# Changing an antibody Fv against a Streptomyces gas vesicle protein

One arginine on a helix of the target, a Streptomyces gas vesicle protein, met the starting antibody in three ways at once: packing, a hydrogen bond and a salt bridge. All structures and binding changes here were computed, not observed in experiments.

Target: MYLIHAHLRAPTGASLPYDAARRALALARPEERIEHVSAHPLALPHPVLGFYVLADSLDTAEGRVAQVCLRLLRDCHELAGWVLHRAEAPLVAPLGQGLLGPRETSSERSGLRRK

Starting Fv: VH: QVQLVQSGAEVKKPGASVKVSCKAFGYTFTSSYMHWVRQAPGQGLEWVGWIHPYSGYTNYAQKFQGRVTMTRDTSISTAYMELSRLRSDDTAVYYCARPDKDSDGLSIWGQGTMVTVSS VL: DIQMTQSPSSVSASVGDRVTIACRASESLIKIANWYQQRPGKAPQLLIYANDTLQSGVPSRFSGSGSGTDFTLTINSLQPEDFATYYCQQDTGNSVTFGGGTKLEIK

In silico complex, binder last:
Amino acid sequence: MYLIHAHLRAPTGASLPYDAARRALALARPEERIEHVSAHPLALPHPVLGFYVLADSLDTAEGRVAQVCLRLLRDCHELAGWVLHRAEAPLVAPLGQGLLGPRETSSERSGLRRK
Amino acid sequence: QVQLVQSGAEVKKPGASVKVSCKAFGYTFTSSYMHWVRQAPGQGLEWVGWIHPYSGYTNYAQKFQGRVTMTRDTSISTAYMELSRLRSDDTAVYYCARPDKDSDGLSIWGQGTMVTVSS
Amino acid sequence: DIQMTQSPSSVSASVGDRVTIACRASESLIKIANWYQQRPGKAPQLLIYANDTLQSGVPSRFSGSGSGTDFTLTINSLQPEDFATYYCQQDTGNSVTFGGGTKLEIK
Repeated sequence: MYLIHAHLRAPTGASLPYDAARRALALARPEERIEHVSAHPLALPHPVLGFYVLADSLDTAEGRVAQVCLRLLRDCHELAGWVLHRAEAPLVAPLGQGLLGPRETSSERSGLRRK
Repeated sequence: QVQLVQSGAEVKKPGASVKVSCKAFGYTFTSSYMHWVRQAPGQGLEWVGWIHPYSGYTNYAQKFQGRVTMTRDTSISTAYMELSRLRSDDTAVYYCARPDKDSDGLSIWGQGTMVTVSS
Repeated sequence: DIQMTQSPSSVSASVGDRVTIACRASESLIKIANWYQQRPGKAPQLLIYANDTLQSGVPSRFSGSGSGTDFTLTINSLQPEDFATYYCQQDTGNSVTFGGGTKLEIK
């Protein structure tokens, strides 16, 4: 089970719709194995949707979350003009998750540390 | 059934503008982004930009910033792409394309509009 | 802007062969790619989206995979109708980038 945070940048003055997490979960396909979605509308610098994903690797989990988010932005009119900034594991990366470095990759890639 | 029908071929001189239309049938026009993709003869696919028909928001490829304008008329389910200050290397087939609800790629394409820029 | 580098630019193969086409994104921010087939004189057709999901109506001899910035399209048991140009594509939401294309020629 991976936790992936999708950071969503709003157009000026917009707020994350109250039901964005529910809509994201409803748009997920069974093969994507999205178990739960949480919303963090007051997260800084951008609102966050937290996805709980069953996947064989971190790259697969992040790719699935990015795709569901792009689908959400495509299909939800209230999110027109919103942008997926990034979809990544939180800064506290799980130790022993294969190729992820511990805190060094987390701190540099708080949007910028992944290469 | 979902279908995109584009306007006919255009011949233009350098410095002119062209406006290509794309009429949607068989779905809610405002339900998804409309993309424009071009292909010069013998060349690959090049994304021009998208418009969201509901909001009117646009994003353009950097190469076309300042020369392209995408608009729509929701009352007739039609998207438009206008390219100004045409030059010979704008000669291409221009496609409109969109995703459908069951896929995440560009699954629905118009037939293409040939735009020829010559003196 | 993400760049998609596609290789090879062309390949010749025989009916029944297995062909693999590679695509690399310049950044790992979006870890998914889509694949299109374009036959001469036709609009592109979506083959695969989200790395490995076949579009409805696409034969099972087509498959895809992706990891980080590296994506592949595989055609198992090549058929004569597979003569076409193939494009990878990535969508970041703000922009779309296609690979340069791979022309598949049947011997």

H: and L: mark the antibody's heavy and light chains, and unprefixed residues are the target's, including that arginine, R74. Numbering is sequential along each chain. The starting Fv served as the first lead.

## H:Y57I + L:I30L + L:N94V

Initially, H:Y57 rested on G81, L:I30 on A66 and L:N94 on V83. In the model, changing all three left the antibody about as sticky as before. L:L30 also reached L70 and L84, while the others kept their partners. The extra hydrophobic contact brought no apparent net benefit, and the lead stayed.

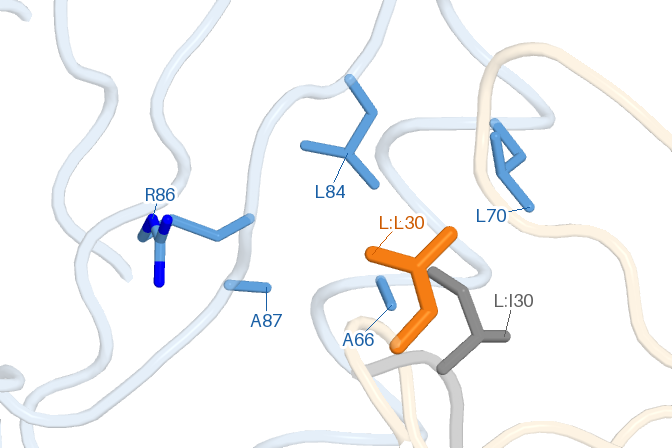
L:I30L near A66, L70 and L84, with the old side chain gray, the new one orange and target residues blue. In every panel, a dashed line is a polar contact in that particular model; the text counts only contacts that most of the models share.

## H:Y33R + H:D100I + L:S28D

H:Y33 lay against R74, H:D100 only grazed it, and L:S28 had no steady partner. With these changes, much predicted affinity was lost. The candidate could not be placed reliably on the target. Repulsion between H:R33 and R74 was a plausible cause, though never tested alone.

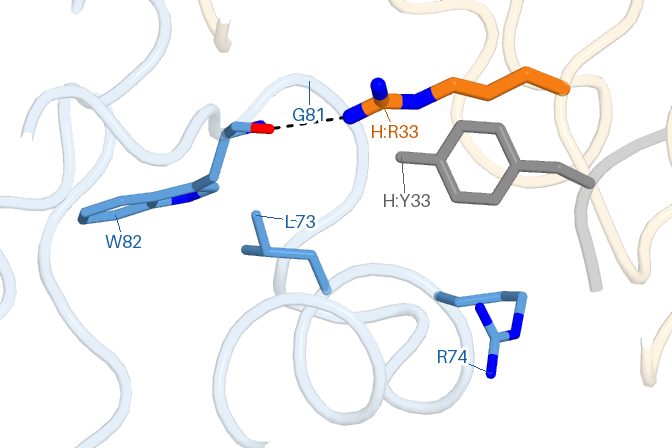
H:Y33R with L73, R74, G81 and W82.

## H:K101E + L:N94V

H:K101 brushed R29 and R74, while L:N94 sat on V83. This candidate was expected to bind more weakly than the current lead. H:E101 still only skimmed R74, and L:V94 stayed on V83. An acid near arginines might seem attractive, but no salt bridge formed, and the contacts left the loss unexplained.

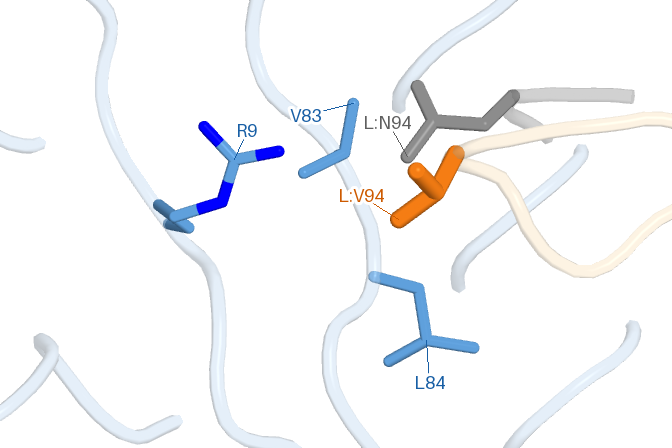
L:N94V with R9, V83 and L84.

## H:H52Y + H:Y57L

In CDR-H2, H:H52 touched A80 and H:Y57 touched G81, both in a target loop. The candidate outperformed the current lead in predicted binding, and both changes were carried forward.

H:Y52 spanned H77 and A80, and H:L57 shifted onto A80. The larger ring and the leucine probably fitted this loop better together, outweighing a lost hydrogen bond from the L:G68 backbone to D59.

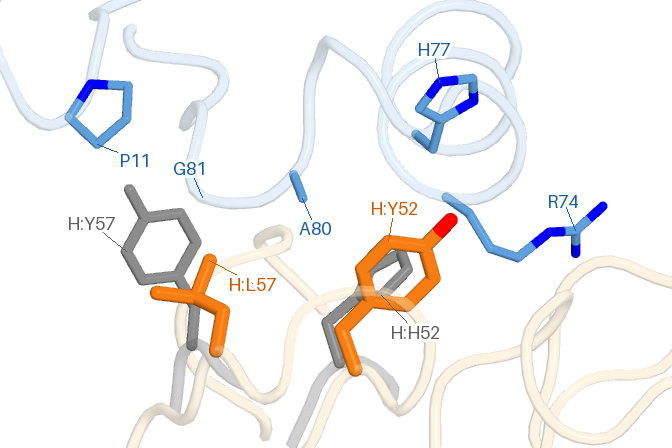
H:H52Y + H:Y57L with H77, A80 and G81.

## H:Y52F + H:D100G + H:D104A

H:Y52 covered H77 and A80, and H:D100 grazed R74. H:D104, in CDR-H3, formed salt bridges with R29, R71 and R74, touched Q67 and lay near the like-charged E32. Against the current lead, this candidate ranked far lower for computed binding. No dependable bound structure emerged. Removing the acid from the arginine cluster was the likeliest cause, although the other changes could have contributed.

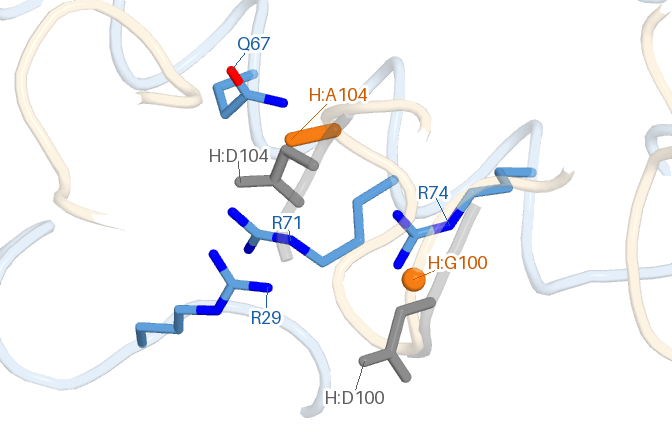
H:D104A + H:D100G laid onto the earlier design's pose, with R29, Q67, R71 and R74.

## H:D104N

Here the aspartate bridging those arginines became a neutral amide of similar size. The change greatly weakened the predicted interaction.

H:N104 lost the salt bridges and lay against L70. Elsewhere, the heavy chain gained contacts with G81 and R74, while CDR-L1 lost packing with D59, E62 and G63. Since shape was nearly conserved, the negative charge appeared to be what anchored the antibody.

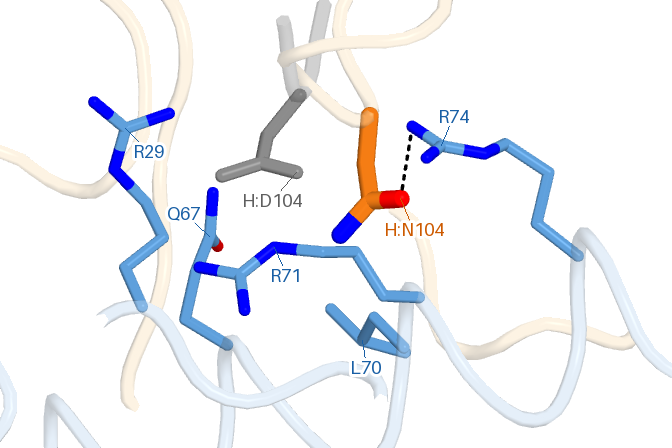
H:D104N with R29, L70, R71 and R74.

## H:Y54N + H:P99Q + H:K101Q

H:Y54 leaned on H77 and H:P99 on R74, while H:K101 skimmed R29 and R74. Three amides in their place made the modelled antibody far less sticky. Its position on the target was uncertain, so lost ring packing was only a possible explanation.

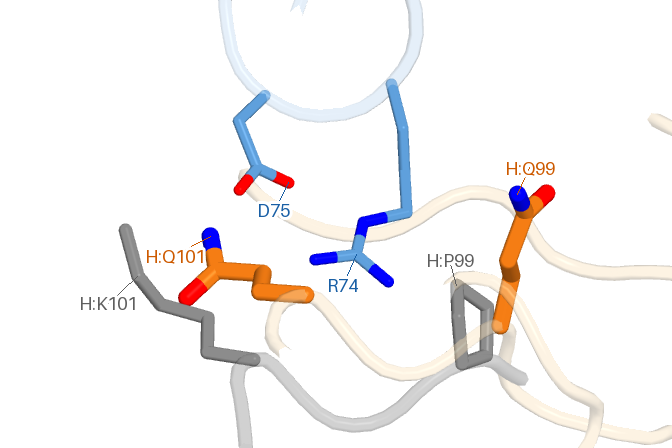
H:K101Q + H:P99Q laid onto the earlier design's pose, with R74 and D75.

## H:P99I + L:L29R + L:N94Q

H:P99 contacted R74, while L:L29 and L:N94 rested on R86 and V83 along a target strand. Predicted affinity was gained through these changes, and the candidate became the current lead.

All three positions kept their partners. L:R29 added hydrogen bonds to the backbone of L84 and H85, and L:Q94 added one to that of G81. Nearby, L:I30 reached L84 and L:I32 reached A66, while L:K31 left D59. A long hydrogen-bond donor may have suited the strand's backbone, but no single change could be credited.

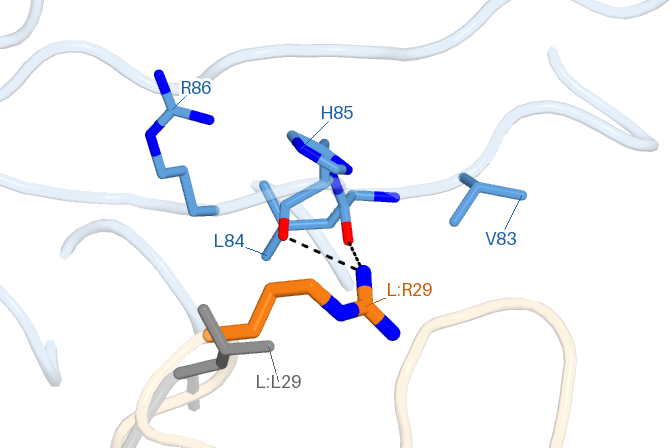
L:L29R with V83, L84, H85 and R86.

## H:Y33L + L:K31R

H:Y33 lay against R74, and L:K31 made a salt bridge with E62. This candidate was expected to bind far more weakly than the current lead, and it had no trustworthy placement. Both candidates that replaced H:Y33 fared badly, hinting that R74 favored an aromatic neighbor, though each carried other changes.

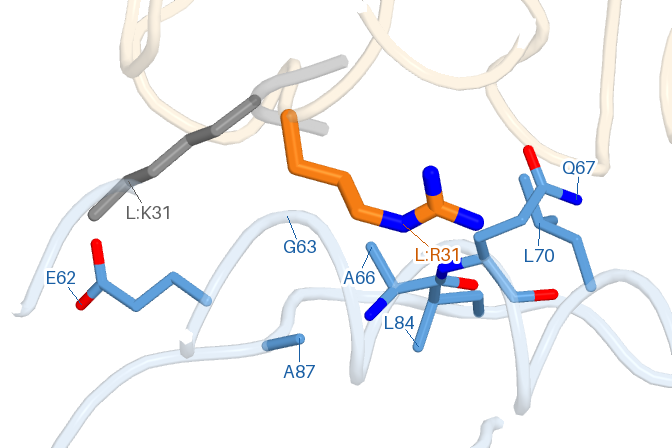
L:K31R laid onto the earlier design's pose, with E62, G63, A66 and A87.

## H:S103E

H:S103 hydrogen-bonded to R74 through its backbone. With glutamate there, the antibody underperformed the current lead in computed binding. The bond survived, but no salt bridge appeared. L:R29 lost its contacts with H85 and R86, and L:I30 moved from L84 to L70, suggesting that the larger, charged side chain nudged the antibody away from the strand.

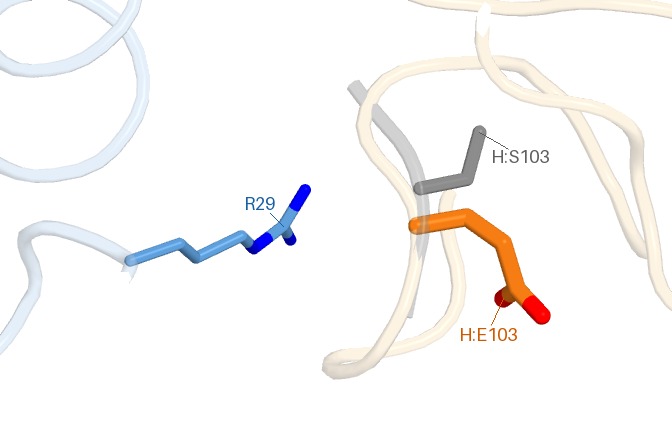
H:S103E with the target's R29.

## L:R29S + L:T92L + L:Q94T

L:R29 bonded to the backbone of L84 and H85 and lay on R86. L:T92 grazed L70, V83 and L84, and L:Q94 contacted G81 and V83. The candidate ranked about level with the current lead for predicted binding and was not adopted.

Serine kept the H85 bond and R86 packing, leucine only skimmed L70, and threonine retained V83. The side-chain bonds to L84 and G81 seemed dispensable in this combination.

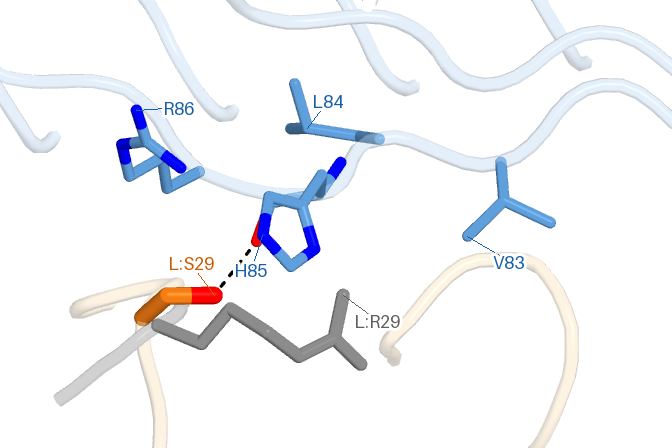
L:R29S with V83, L84, H85 and R86.

## L:Q94N

This change restored the starting asparagine where glutamine had touched V83 and bonded to the G81 backbone. It strengthened the predicted interaction and was carried forward.

L:N94 gave up that bond and nestled against G81 and V83. L:R29 and L:K31 both gained hydrogen bonds to the A87 backbone, although L:R29 also approached the like-charged R9. The shorter side chain perhaps let the light chain settle along the strand.

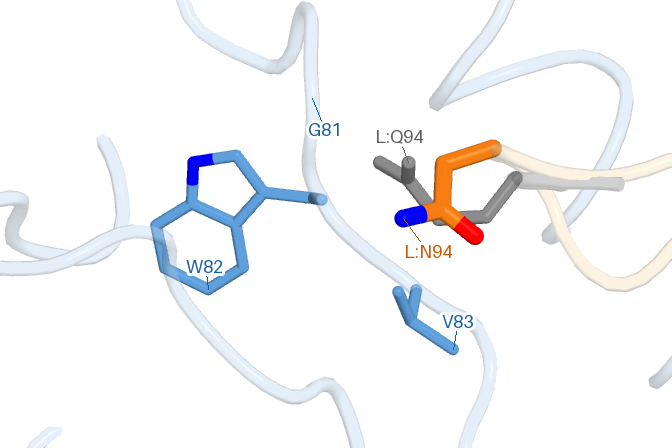
L:Q94N with G81, W82 and V83.

## H:S103A + L:T92N

By now H:S103 only brushed R29 and R74, and L:T92 shared a backbone-to-backbone hydrogen bond with L84. The two changes made the modelled antibody hardly more or less sticky, so the current lead stayed.

H:A103 bonded to R74 through its backbone, L:N92 kept the L84 bond and touched V83, and L:R29 neared the positive R86. Backbone bonds need no particular side chain, which may explain the tolerance.

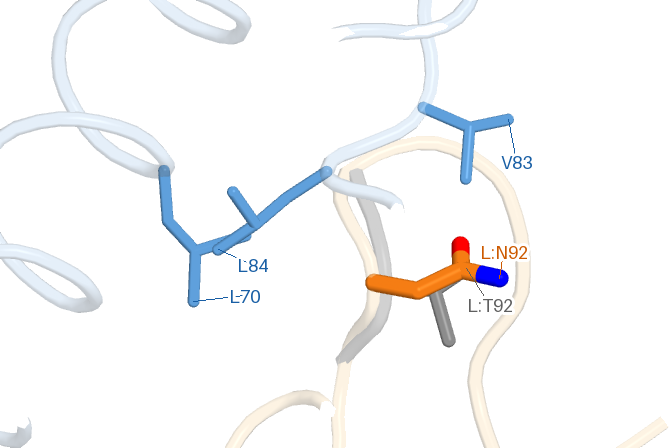
L:T92N with L70, V83 and L84.

## L:S28Y

In the current lead, the L:S28 backbone hydrogen-bonded to R86. Predicted affinity was lost with this change. L:Y28 found no steady partner, so its bulk possibly disturbed the loop, a cost not repaid by L:R29 moving away from R9.

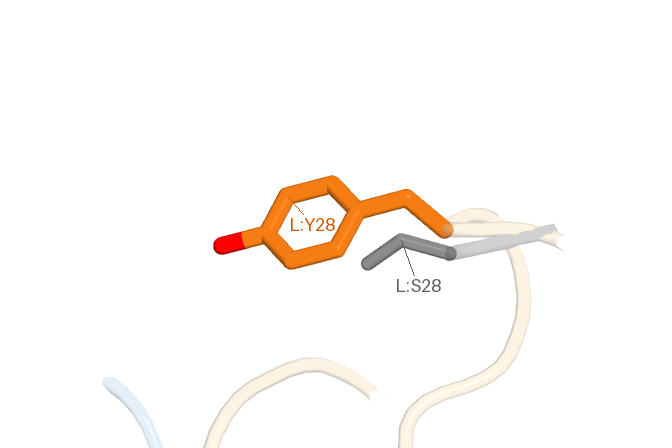
L:S28Y, with no target residue close enough to be drawn.

## What the predictions favored

The best design carried H:H52Y + H:Y57L + H:P99I + L:L29R. It ranked far above the start for predicted binding, with a confidently modelled interface.

Final Fv: VH: QVQLVQSGAEVKKPGASVKVSCKAFGYTFTSSYMHWVRQAPGQGLEWVGWIYPYSGLTNYAQKFQGRVTMTRDTSISTAYMELSRLRSDDTAVYYCARIDKDSDGLSIWGQGTMVTVSS VL: DIQMTQSPSSVSASVGDRVTIACRASESRIKIANWYQQRPGKAPQLLIYANDTLQSGVPSRFSGSGSGTDFTLTINSLQPEDFATYYCQQDTGNSVTFGGGTKLEIK

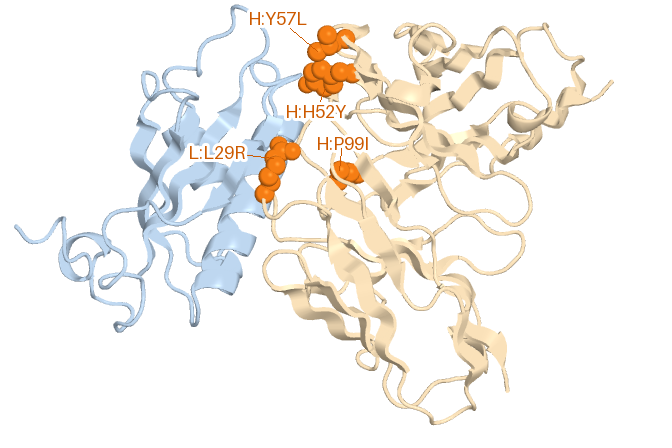
The whole final complex, with the target pale blue, the antibody pale orange and side chains that differ from the start as orange spheres.

The predictions most clearly favored aspartate at H:104, facing R29, R71 and R74. Around it, they favored H:Y33 and H:I99 against R74, and aromatic or hydrophobic side chains at H:52, H:54 and H:57 over H77 and A80, although that evidence came from combined changes. Along the target strand, they favored a hydrogen-bond donor at L:29, asparagine over glutamine at L:94, and backbone pairing at L:92, with L:K31 meeting E62 nearby.

They argued against neutralizing H:D104, placing a bulky ring at L:28, adding glutamate at H:103 and, less certainly, removing the H:Y33 ring. Even on this arginine-rich surface, extra acids that formed no salt bridge came with no predicted gain.